What does a binder do with an arginine that stands shoulder to shoulder with a glutamate? That pair, one positive charge and one negative near the end of a helix, marks the site we study on the DNA/RNA-binding protein Alba from Thermoprotei. Around it lie a greasy patch of helix and a loop carrying an aspartate.

The target chain reads: MSMEESRITIGNKPILDYIVSIAILFNQGVKRIVIRGKGDNISKAVAVYNAIKERMGDAVKLSDVRIGSENRKGKLTSFIEIVIERIM

The binder is a nanobody, and our first reference reads: QVQLVESGGGLVQAGGSLRLSCGASGTTFIFNRMGWYRQASGKQRELVASISDDGFTVYADSVKGRFTISRDNAKNTVYLQMNSLKPEDTAVYYCKAVHRTRLREYDYWGQGTQVTVSS

A model of the two together, with the target as the first chain:
């Protein structure tokens, strides 16, 4: 199965687990990854991006950052989506 | 004052091997990332391989399975083992090291070493 884009939603796992997941996806040929964080996980999503960029450097490009809010059943929850692309 | 010095380049027949080394002097800190880039005549410089201080490695698709990057943090040295060399690997190979402080990121480059692979 060929995937041009994949999504990683940030939850309660350690940051290193997300880094490994992103590396596996890139090694499998995924070209773009969306790192998504909601509410309390917004800062963690940024930390995952920073950790990836530190390790991959020029091998990864920040292509987009999306911010906003979702209204679900009357609750407004902020989110971030950080889009990265493999360069190589 | 930080200096990076590459060694191990040269002329080799296709199918052969070379080992590049890049030693850093003028510092007591460990680089956050070290790596190798190459530039063939008339082409843009490209990342070949990199390795972070915790051992996370990245390889260009064109060299996967043939090249191995490693580092020795105690010696502030990065290595590139190049096996099964092809004429298209001919390039100047540059060592790069990255140090990140709390305030900013510093890039350091070596002067390059020529690798020539003959058919």
């Amino acid at each position: 199965m060929s995937m041009e884009e994949s999504r990683i939603t940030i939850g309660n796992k350690p940051i290193l687990d997300y880094i490994v997941s992103i590396a596996i996806l890139f090694n499998q040929g995924v070209k773009r990854i969306v790192i998504r964080g909601k509410g309390d996980n917004i800062s963690k999503a940024v930390a995952v991006y920073n950790a990836i960029k530190e390790r991959m450097g020029d091998a990864v490009k920040l292509s987009d950052v999306r911010i906003g809010s979702e209204n679900r059943k009357g609750k407004l929850t902020s989110f971030i989506e950080i889009v990265i692309e493999r360069i190589m | 004052q930080v200096q990076l010095v590459e060694s191990g380049g040269g002329l080799v027949q296709a199918g052969g091997s070379l080992r590049l080394s890049c030693g850093a002097s003028g510092t007591t800190f460990i680089f956050n990332r070290m790596g190798w880039y190459r530039q063939a005549s008339g082409k843009q410089r490209e990342l070949v391989a990199s390795i972070s201080d915790d051992g996370f490695t990245v390889y260009a698709d064109s060299v996967k399975g043939r090249f191995t990057i490693s580092r020795d943090n105690a010696k502030n040295t990065v290595y590139l083992q190049m096996n099964s060399l092809k004429p298209e690997d001919t390039a100047v190979y540059y060592c790069k090291a990255v140090h990140r402080t709390r305030l900013r990121e510093y890039d350091y480059w070596g002067q390059g070493t020529q690798v020539t692979v003959s058919s």

Both chains are numbered sequentially, so the nanobody numbers follow no antibody scheme. Every structure and every outcome here is computed, not measured, so take each statement about binding as a prediction from models; whether any design really binds is unknown.

The arginine is the target's Arg55, its neighbor Glu54. In the reference, the binder's Asp54, in CDR2, forms a salt bridge with Arg55, and Ser52 packs beside it. From CDR1, Asn32 hydrogen-bonds to Glu54 and Arg33 to that residue's backbone. Phe56 and Val58, also in CDR2, cover Ile19, Ala23, Met56, Ala59 and Met88 between them. In CDR3, Arg100 pairs with Glu54 and Lys96 with Asp58. A mutant predicted to be better becomes the new reference; otherwise the reference stays.

Would Ser52Lys + Asp54Asn make the binder better? Probably not; it looks far worse. Both positions sit in CDR2 against the target's Arg55, where serine packs and aspartate forms a salt bridge. With both changed, the model finds no placement it can trust, so new contacts can't be read. One inference is that Arg55 loses its negative partner and meets a second positive charge instead.

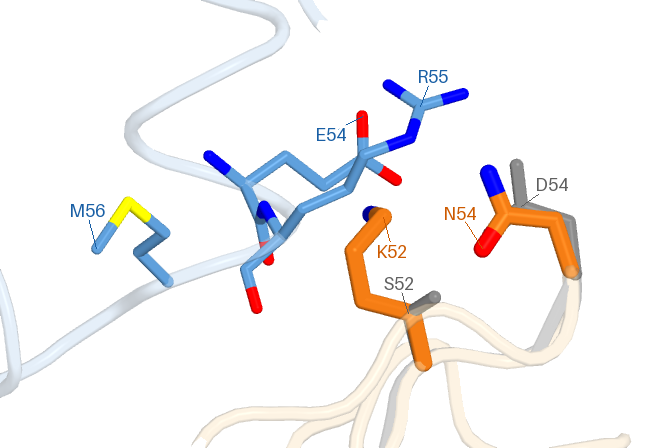
Ser52Lys + Asp54Asn laid onto the earlier pose, old side chains gray, new ones orange, and the target's Glu54, Arg55 and Met56 blue. Here and below, any dashes link polar atoms that lie close in one sampled model; the text counts only contacts that most of the models share.

Could Ser52Phe + Phe56Leu weaken the interaction with the target? Yes, it likely weakens it, and by a lot. In the reference, small Ser52 packs on Arg55 while Phe56 covers Ile19, Ala23, Arg55 and Met56. The mutant has no dependable modelled pose. Perhaps a bulky ring at 52 crowds the space serine fills, but the two mutations come together and neither can be blamed alone.

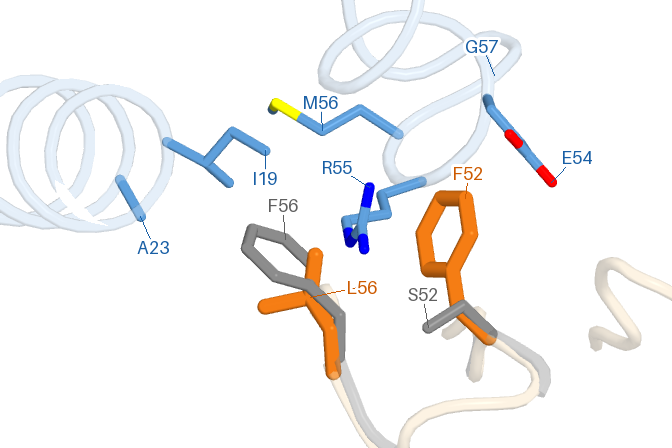
Ser52Phe + Phe56Leu laid onto the earlier pose, with the target's Ile19, Ala23, Arg55 and Met56 among the residues drawn.

Should I expect Arg33Gly + Asp54Tyr to leave binding to the target intact, or change it? Change it, for the worse, and the predicted loss is large. Arg33, in CDR1, hydrogen-bonds through its side chain to the backbone of Glu54 and packs on Gly57. Glycine has no side chain to do either, and tyrosine brings no charge for Arg55. Those losses plausibly explain why the predicted pose becomes unreliable, though their shares are unknown.

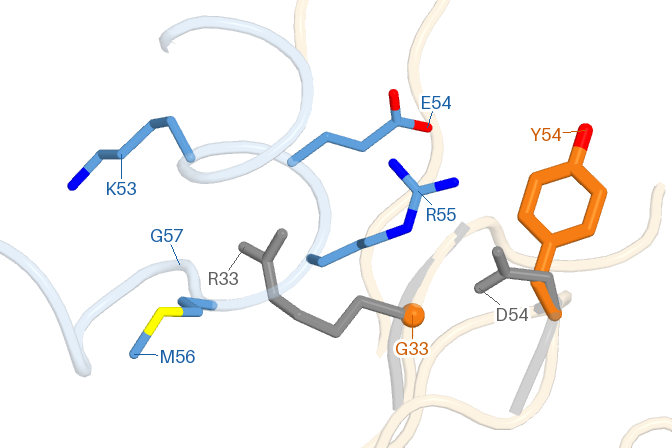
Arg33Gly + Asp54Tyr laid onto the earlier pose, beside the target's Lys53, Glu54, Arg55, Met56 and Gly57.

Would Asn32Arg + Ser50Gln make the binder better? Probably not; it looks about unchanged. In CDR1, asparagine's hydrogen bond to Glu54 gives way to an arginine that packs on Glu54 and forms a salt bridge with it. In CDR2, Ser50 has no steady contact, while Gln50 hydrogen-bonds to the backbone of Arg55 and Met56. So why no gain? Arg32 also lies close to the target's Arg55, and that repulsion may offset the new contacts. The reference stays.

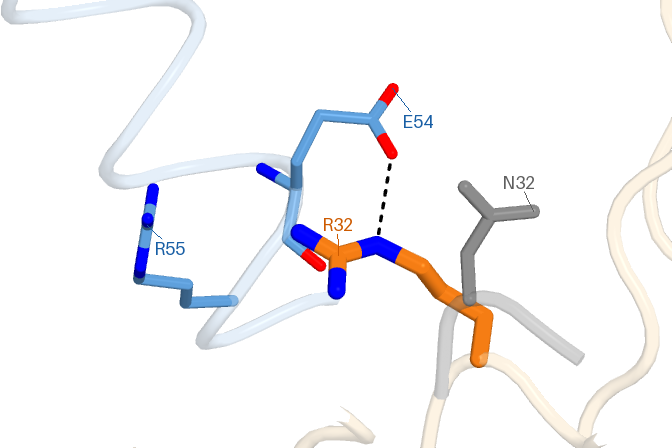
Asn32Arg in close-up, beside the target's Glu54 and Arg55.

Could Asn32Pro + Ser50Asp weaken the interaction with the target? Yes, it likely weakens it severely. Asn32 hydrogen-bonds to Glu54; Ser50 touches nothing steadily. The mutant gives no firm modelled pose to compare. Proline restricts the backbone, which may disturb CDR1, but the mutation to aspartate is there too, and the contacts can't separate them.

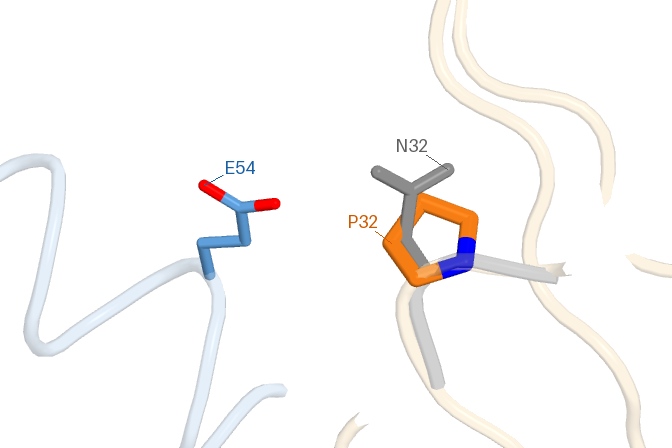
Asn32Pro laid onto the earlier pose, beside the target's Glu54.

Should I expect Ser52Arg + Lys96His + Arg100Leu to leave binding to the target intact, or change it? Change it, for the worse, by a wide predicted margin. Ser52 packs on Arg55, and in CDR3 Lys96 and Arg100 form salt bridges with Asp58 and Glu54. No trustworthy pose emerges for the mutant. Leucine carries no charge to answer Glu54, a likely part of the loss, but three mutations share the result.

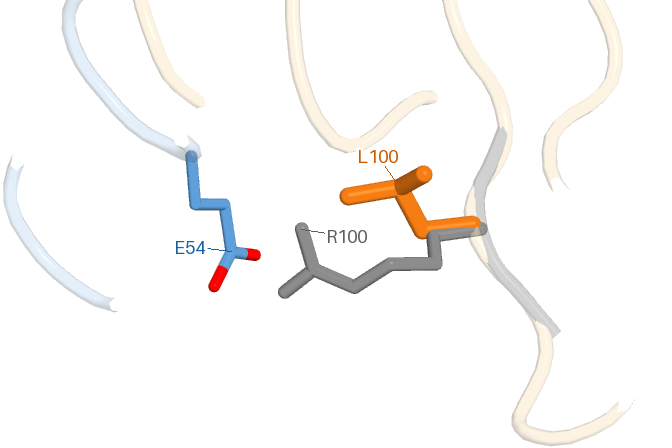
Arg100Leu laid onto the earlier pose, beside the target's Glu54.

Would Tyr59Phe + Arg100Asp make the binder better? Probably not; it looks worse, plainly though not drastically. At the edge of CDR2, residue 59 brushes Arg86 and Met88 as either tyrosine or phenylalanine. In CDR3, Arg100 packs on Glu54 and pairs with its charge, whereas Asp100 makes no steady contact. Arg33 gains packing on Arg55, evidently too little to compensate. Aspartate shares Glu54's negative charge, so that lost attraction is the likelier reason.

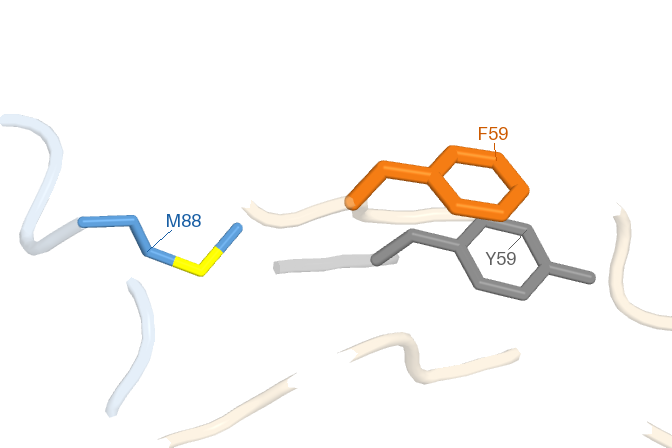
Tyr59Phe in close-up, beside the target's Met88.

Could Ser50Asp + Ser52Gly weaken the interaction with the target? Yes, it likely weakens it greatly. Ser50 has no steady contact to lose, and Ser52 only packs on Arg55, a contact glycine's missing side chain can't supply. The mutant's pose is too uncertain to read. That one lost contact seems small beside so large a predicted drop, so the contacts leave this result largely unexplained.

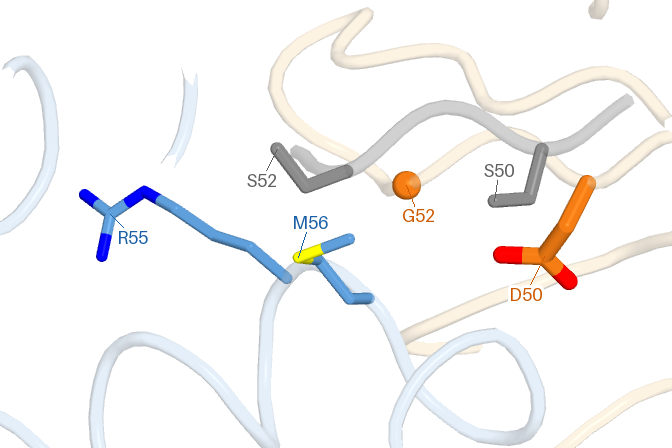
Ser50Asp + Ser52Gly in close-up, beside the target's Arg55 and Met56.

Should I expect Ser50Ala + Asp54Glu to leave binding to the target intact, or change it? Change it, for the worse, and again the computed effect is large. Does that surprise you? Glutamate keeps the negative charge that Asp54 offers Arg55, and Ser50 has no steady contact. Yet the model loses its confident placement. Glutamate is longer, so the fit around Arg55 may depend on length as well as charge, but Ser50Ala could contribute too.

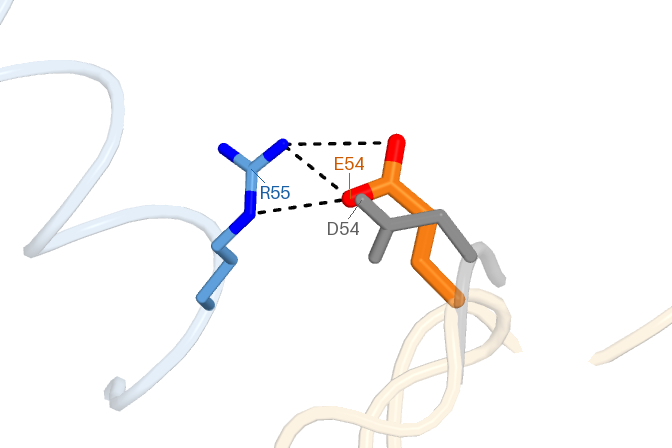
Asp54Glu in close-up, beside the target's Arg55.

Would Asn32Lys + Ser52Tyr make the binder better? Probably not; it looks far worse. Asn32 hydrogen-bonds to Glu54 and Ser52 packs on Arg55. You might hope lysine would pair with Glu54, but the prediction offers no secure pose in which to see it. Tyrosine is much bulkier than serine, and crowding beside Arg55 is a reasonable guess, no more.

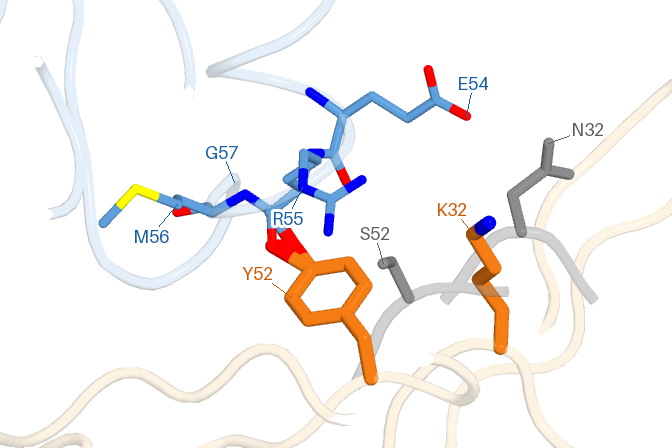
Ser52Tyr + Asn32Lys in close-up, beside the target's Glu54, Arg55, Met56 and Gly57.

Could Ser52Val + Val58Leu + Arg104Gly weaken the interaction with the target? Yes, it likely weakens it, by a large margin. Ser52 packs on Arg55, and Val58, in CDR2, packs on Met56, Ala59 and Met88. Arg104, in CDR3, has no steady contact with the target. With no reliable pose for the mutant, we can't tell which of three mutations matters. Both CDR2 changes add bulk, which may disturb a close fit.

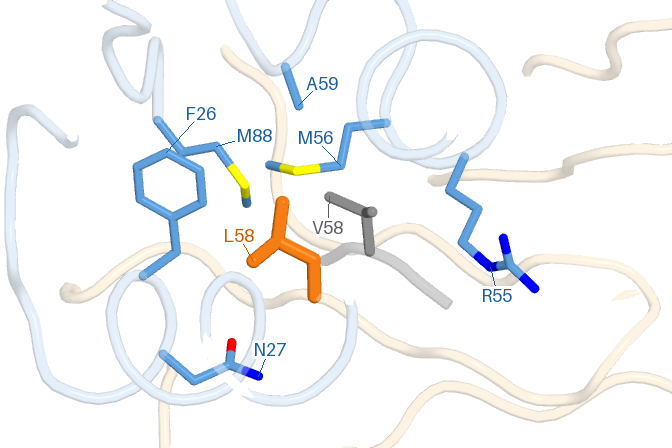
Val58Leu in close-up, with the target's Asn27, Met56, Ala59 and Met88 among the residues drawn.

Should I expect Phe56Leu + Val58Phe to leave binding to the target intact, or change it? Change it, for the better, so this mutant becomes the reference. Leu56 keeps only the packing on Ala23, giving up Ile19, Arg55 and Met56. Phe58 packs on Ala23, Met56 and Met88, trading Ala59 for Ala23, and the backbone of Thr57 gains a hydrogen bond to Asn27. A large aromatic ring at 58 suits this greasy surface, which may outweigh what 56 loses.

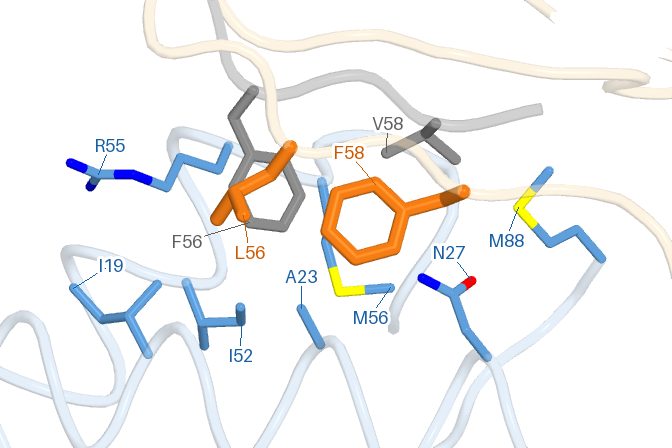
Val58Phe + Phe56Leu in close-up, with the target's Ile19, Ala23, Asn27, Met56 and Met88 among the residues drawn.

Would Thr57Ser + Phe58Gln + Tyr59Phe make the binder better? Probably not; it looks far worse. All three lie in CDR2: the Thr57 backbone bonds to Asn27, Phe58 packs on Ala23, Met56 and Met88, and Tyr59 grazes Asn27, Arg86 and Met88. The mutant's placement is no longer credible. Polar glutamine is a poor substitute for an aromatic ring against methionines, a likely contributor among three mutations.

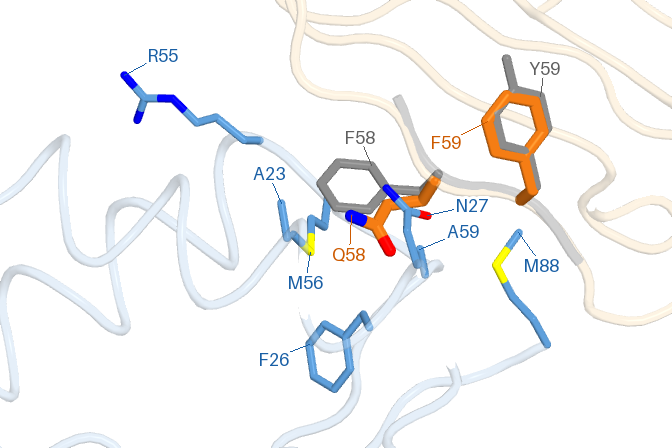
Phe58Gln + Tyr59Phe in close-up, with the target's Ala23, Asn27, Met56 and Met88 among the residues drawn.

Could Asn32Ile + Tyr59His weaken the interaction with the target? Unlikely; it should strengthen it, and both mutations carry forward. Yet Ile32 grazes Glu54 much as Asn32 does in this reference. At 59, the light touches on Asn27, Arg86 and Met88 become a hydrogen bond from the histidine's backbone to Arg86. Two repulsive approaches also disappear: the binder's Lys64 near Arg86, and its Glu105 near Glu54. That relief may explain part of the predicted gain.

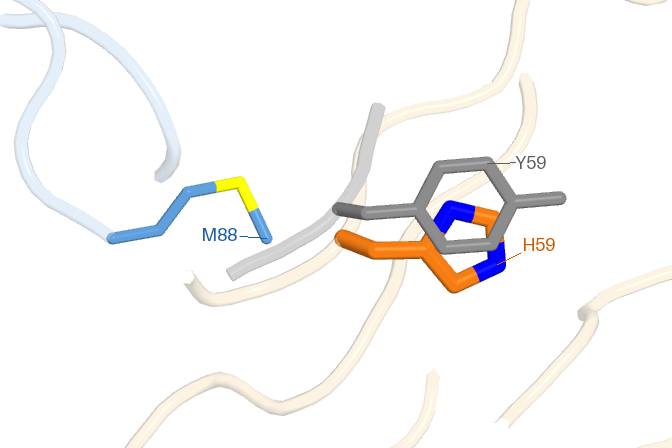
Tyr59His in close-up, beside the target's Met88.

Should I expect Ser50Thr + Leu56Phe + Arg100Lys to leave binding to the target intact, or change it? Change it, for the better, and the predicted gain makes this the reference. Thr50 brushes Met56 and Ala59 just as serine does. Phe56 extends Leu56's hold on Ala23 to Leu16, Ile19, Val20 and Arg55. Lys100 forms a salt bridge with Glu54, which Arg100 only grazes in this reference. Arg33 stops packing on Arg55. The broader aromatic cover is a plausible reason, though the mutations arrive together.

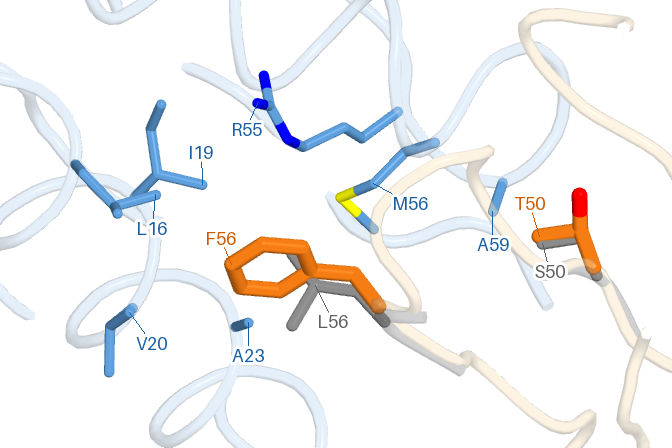
Leu56Phe + Ser50Thr in close-up, with the target's Leu16, Ile19, Val20, Ala23 and Arg55 among the residues drawn.

Would Thr50Leu + Phe58Val make the binder better? Probably not; it looks far worse. Leu50 gains packing on Met56, and Arg33 on Arg55. But Val58 keeps Met56, picks up Ala59, and gives up Ala23, Asn27 and Met88. Also gone are Ile32's packing on Glu54, Ala60's on Met88, and the Thr57 backbone bond to Asn27. Valine is smaller than phenylalanine, which probably accounts for some of the lost cover.

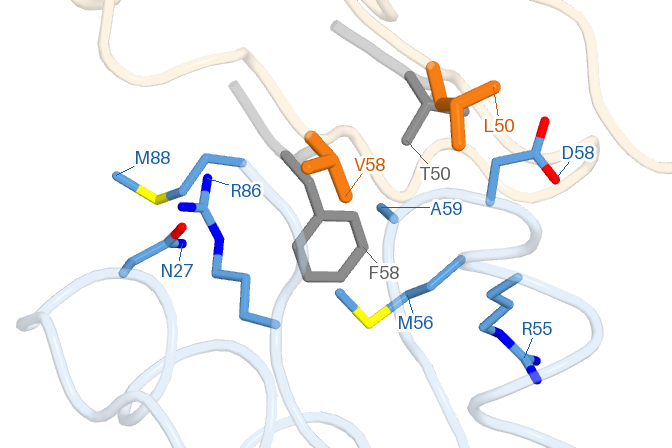
Phe58Val + Thr50Leu in close-up, with the target's Asn27, Met56, Ala59 and Met88 among the residues drawn.

Could Ile32Asp + Phe58Val weaken the interaction with the target? Yes, it likely weakens it, and strongly. Ile32 packs on Glu54; Asp32 sets a like charge near it, and Lys100 loses its salt bridge to that same glutamate. Val58 holds Met56, Ala59 and Met88 but not Ala23 or Asn27. The Thr57 backbone bond to Asn27 goes, as does a backbone bond between Asp61 and Met88. Repulsion at Glu54 is a likely factor, not the only candidate.

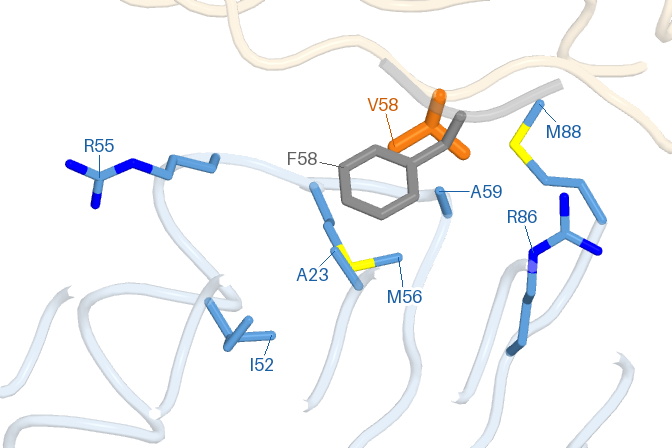
Phe58Val in close-up, with the target's Ala23, Met56, Ala59 and Met88 among the residues drawn.

So which design is best overall? It is the reference that gained Ser50Thr + Leu56Phe + Arg100Lys, predicted to be far better than the start. Against that start it carries Asn32Ile, Ser50Thr, Val58Phe, Tyr59His and Arg100Lys, with phenylalanine back at 56.

The best design reads: QVQLVESGGGLVQAGGSLRLSCGASGTTFIFIRMGWYRQASGKQRELVATISDDGFTFHADSVKGRFTISRDNAKNTVYLQMNSLKPEDTAVYYCKAVHKTRLREYDYWGQGTQVTVSS

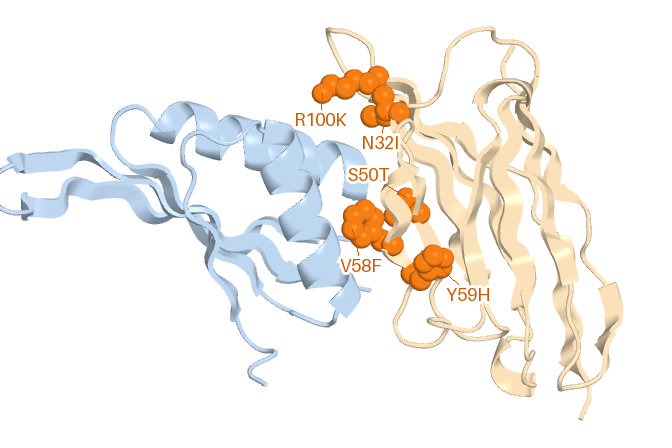
The whole final complex, target pale blue and binder pale orange, with the side chains that differ from the start as orange spheres.

What, then, does this target want from a binder? The predictions favor aromatic side chains at 56 and 58, spread over the greasy surface from Leu16 to Ala23 and on to Met56 and Met88. Leucine at 56 appears in one improved mutant, so it isn't ruled out; at 58, leucine, glutamine and valine all appear only in mutants that lose to a reference.

Beside Arg55, they favor keeping aspartate at 54 and small serine at 52. Every replacement tried at either position falls far behind, always in company. Facing Glu54, they favor a positive residue at 100, arginine or lysine, and keeping Arg33. At 32, isoleucine sits in the best design and arginine roughly holds level, while aspartate, lysine and proline accompany large losses. Lys96 is worth keeping for Asp58.

What should you avoid? Negative charge near Glu54, extra positive charge near Arg55, and polar or smaller replacements for Phe58. Treat position 50 gently: threonine appears in the best design and glutamine in a level one, while aspartate, alanine and leucine come only with heavy losses. Since no mutation is tested alone, these are leanings to test, not rules.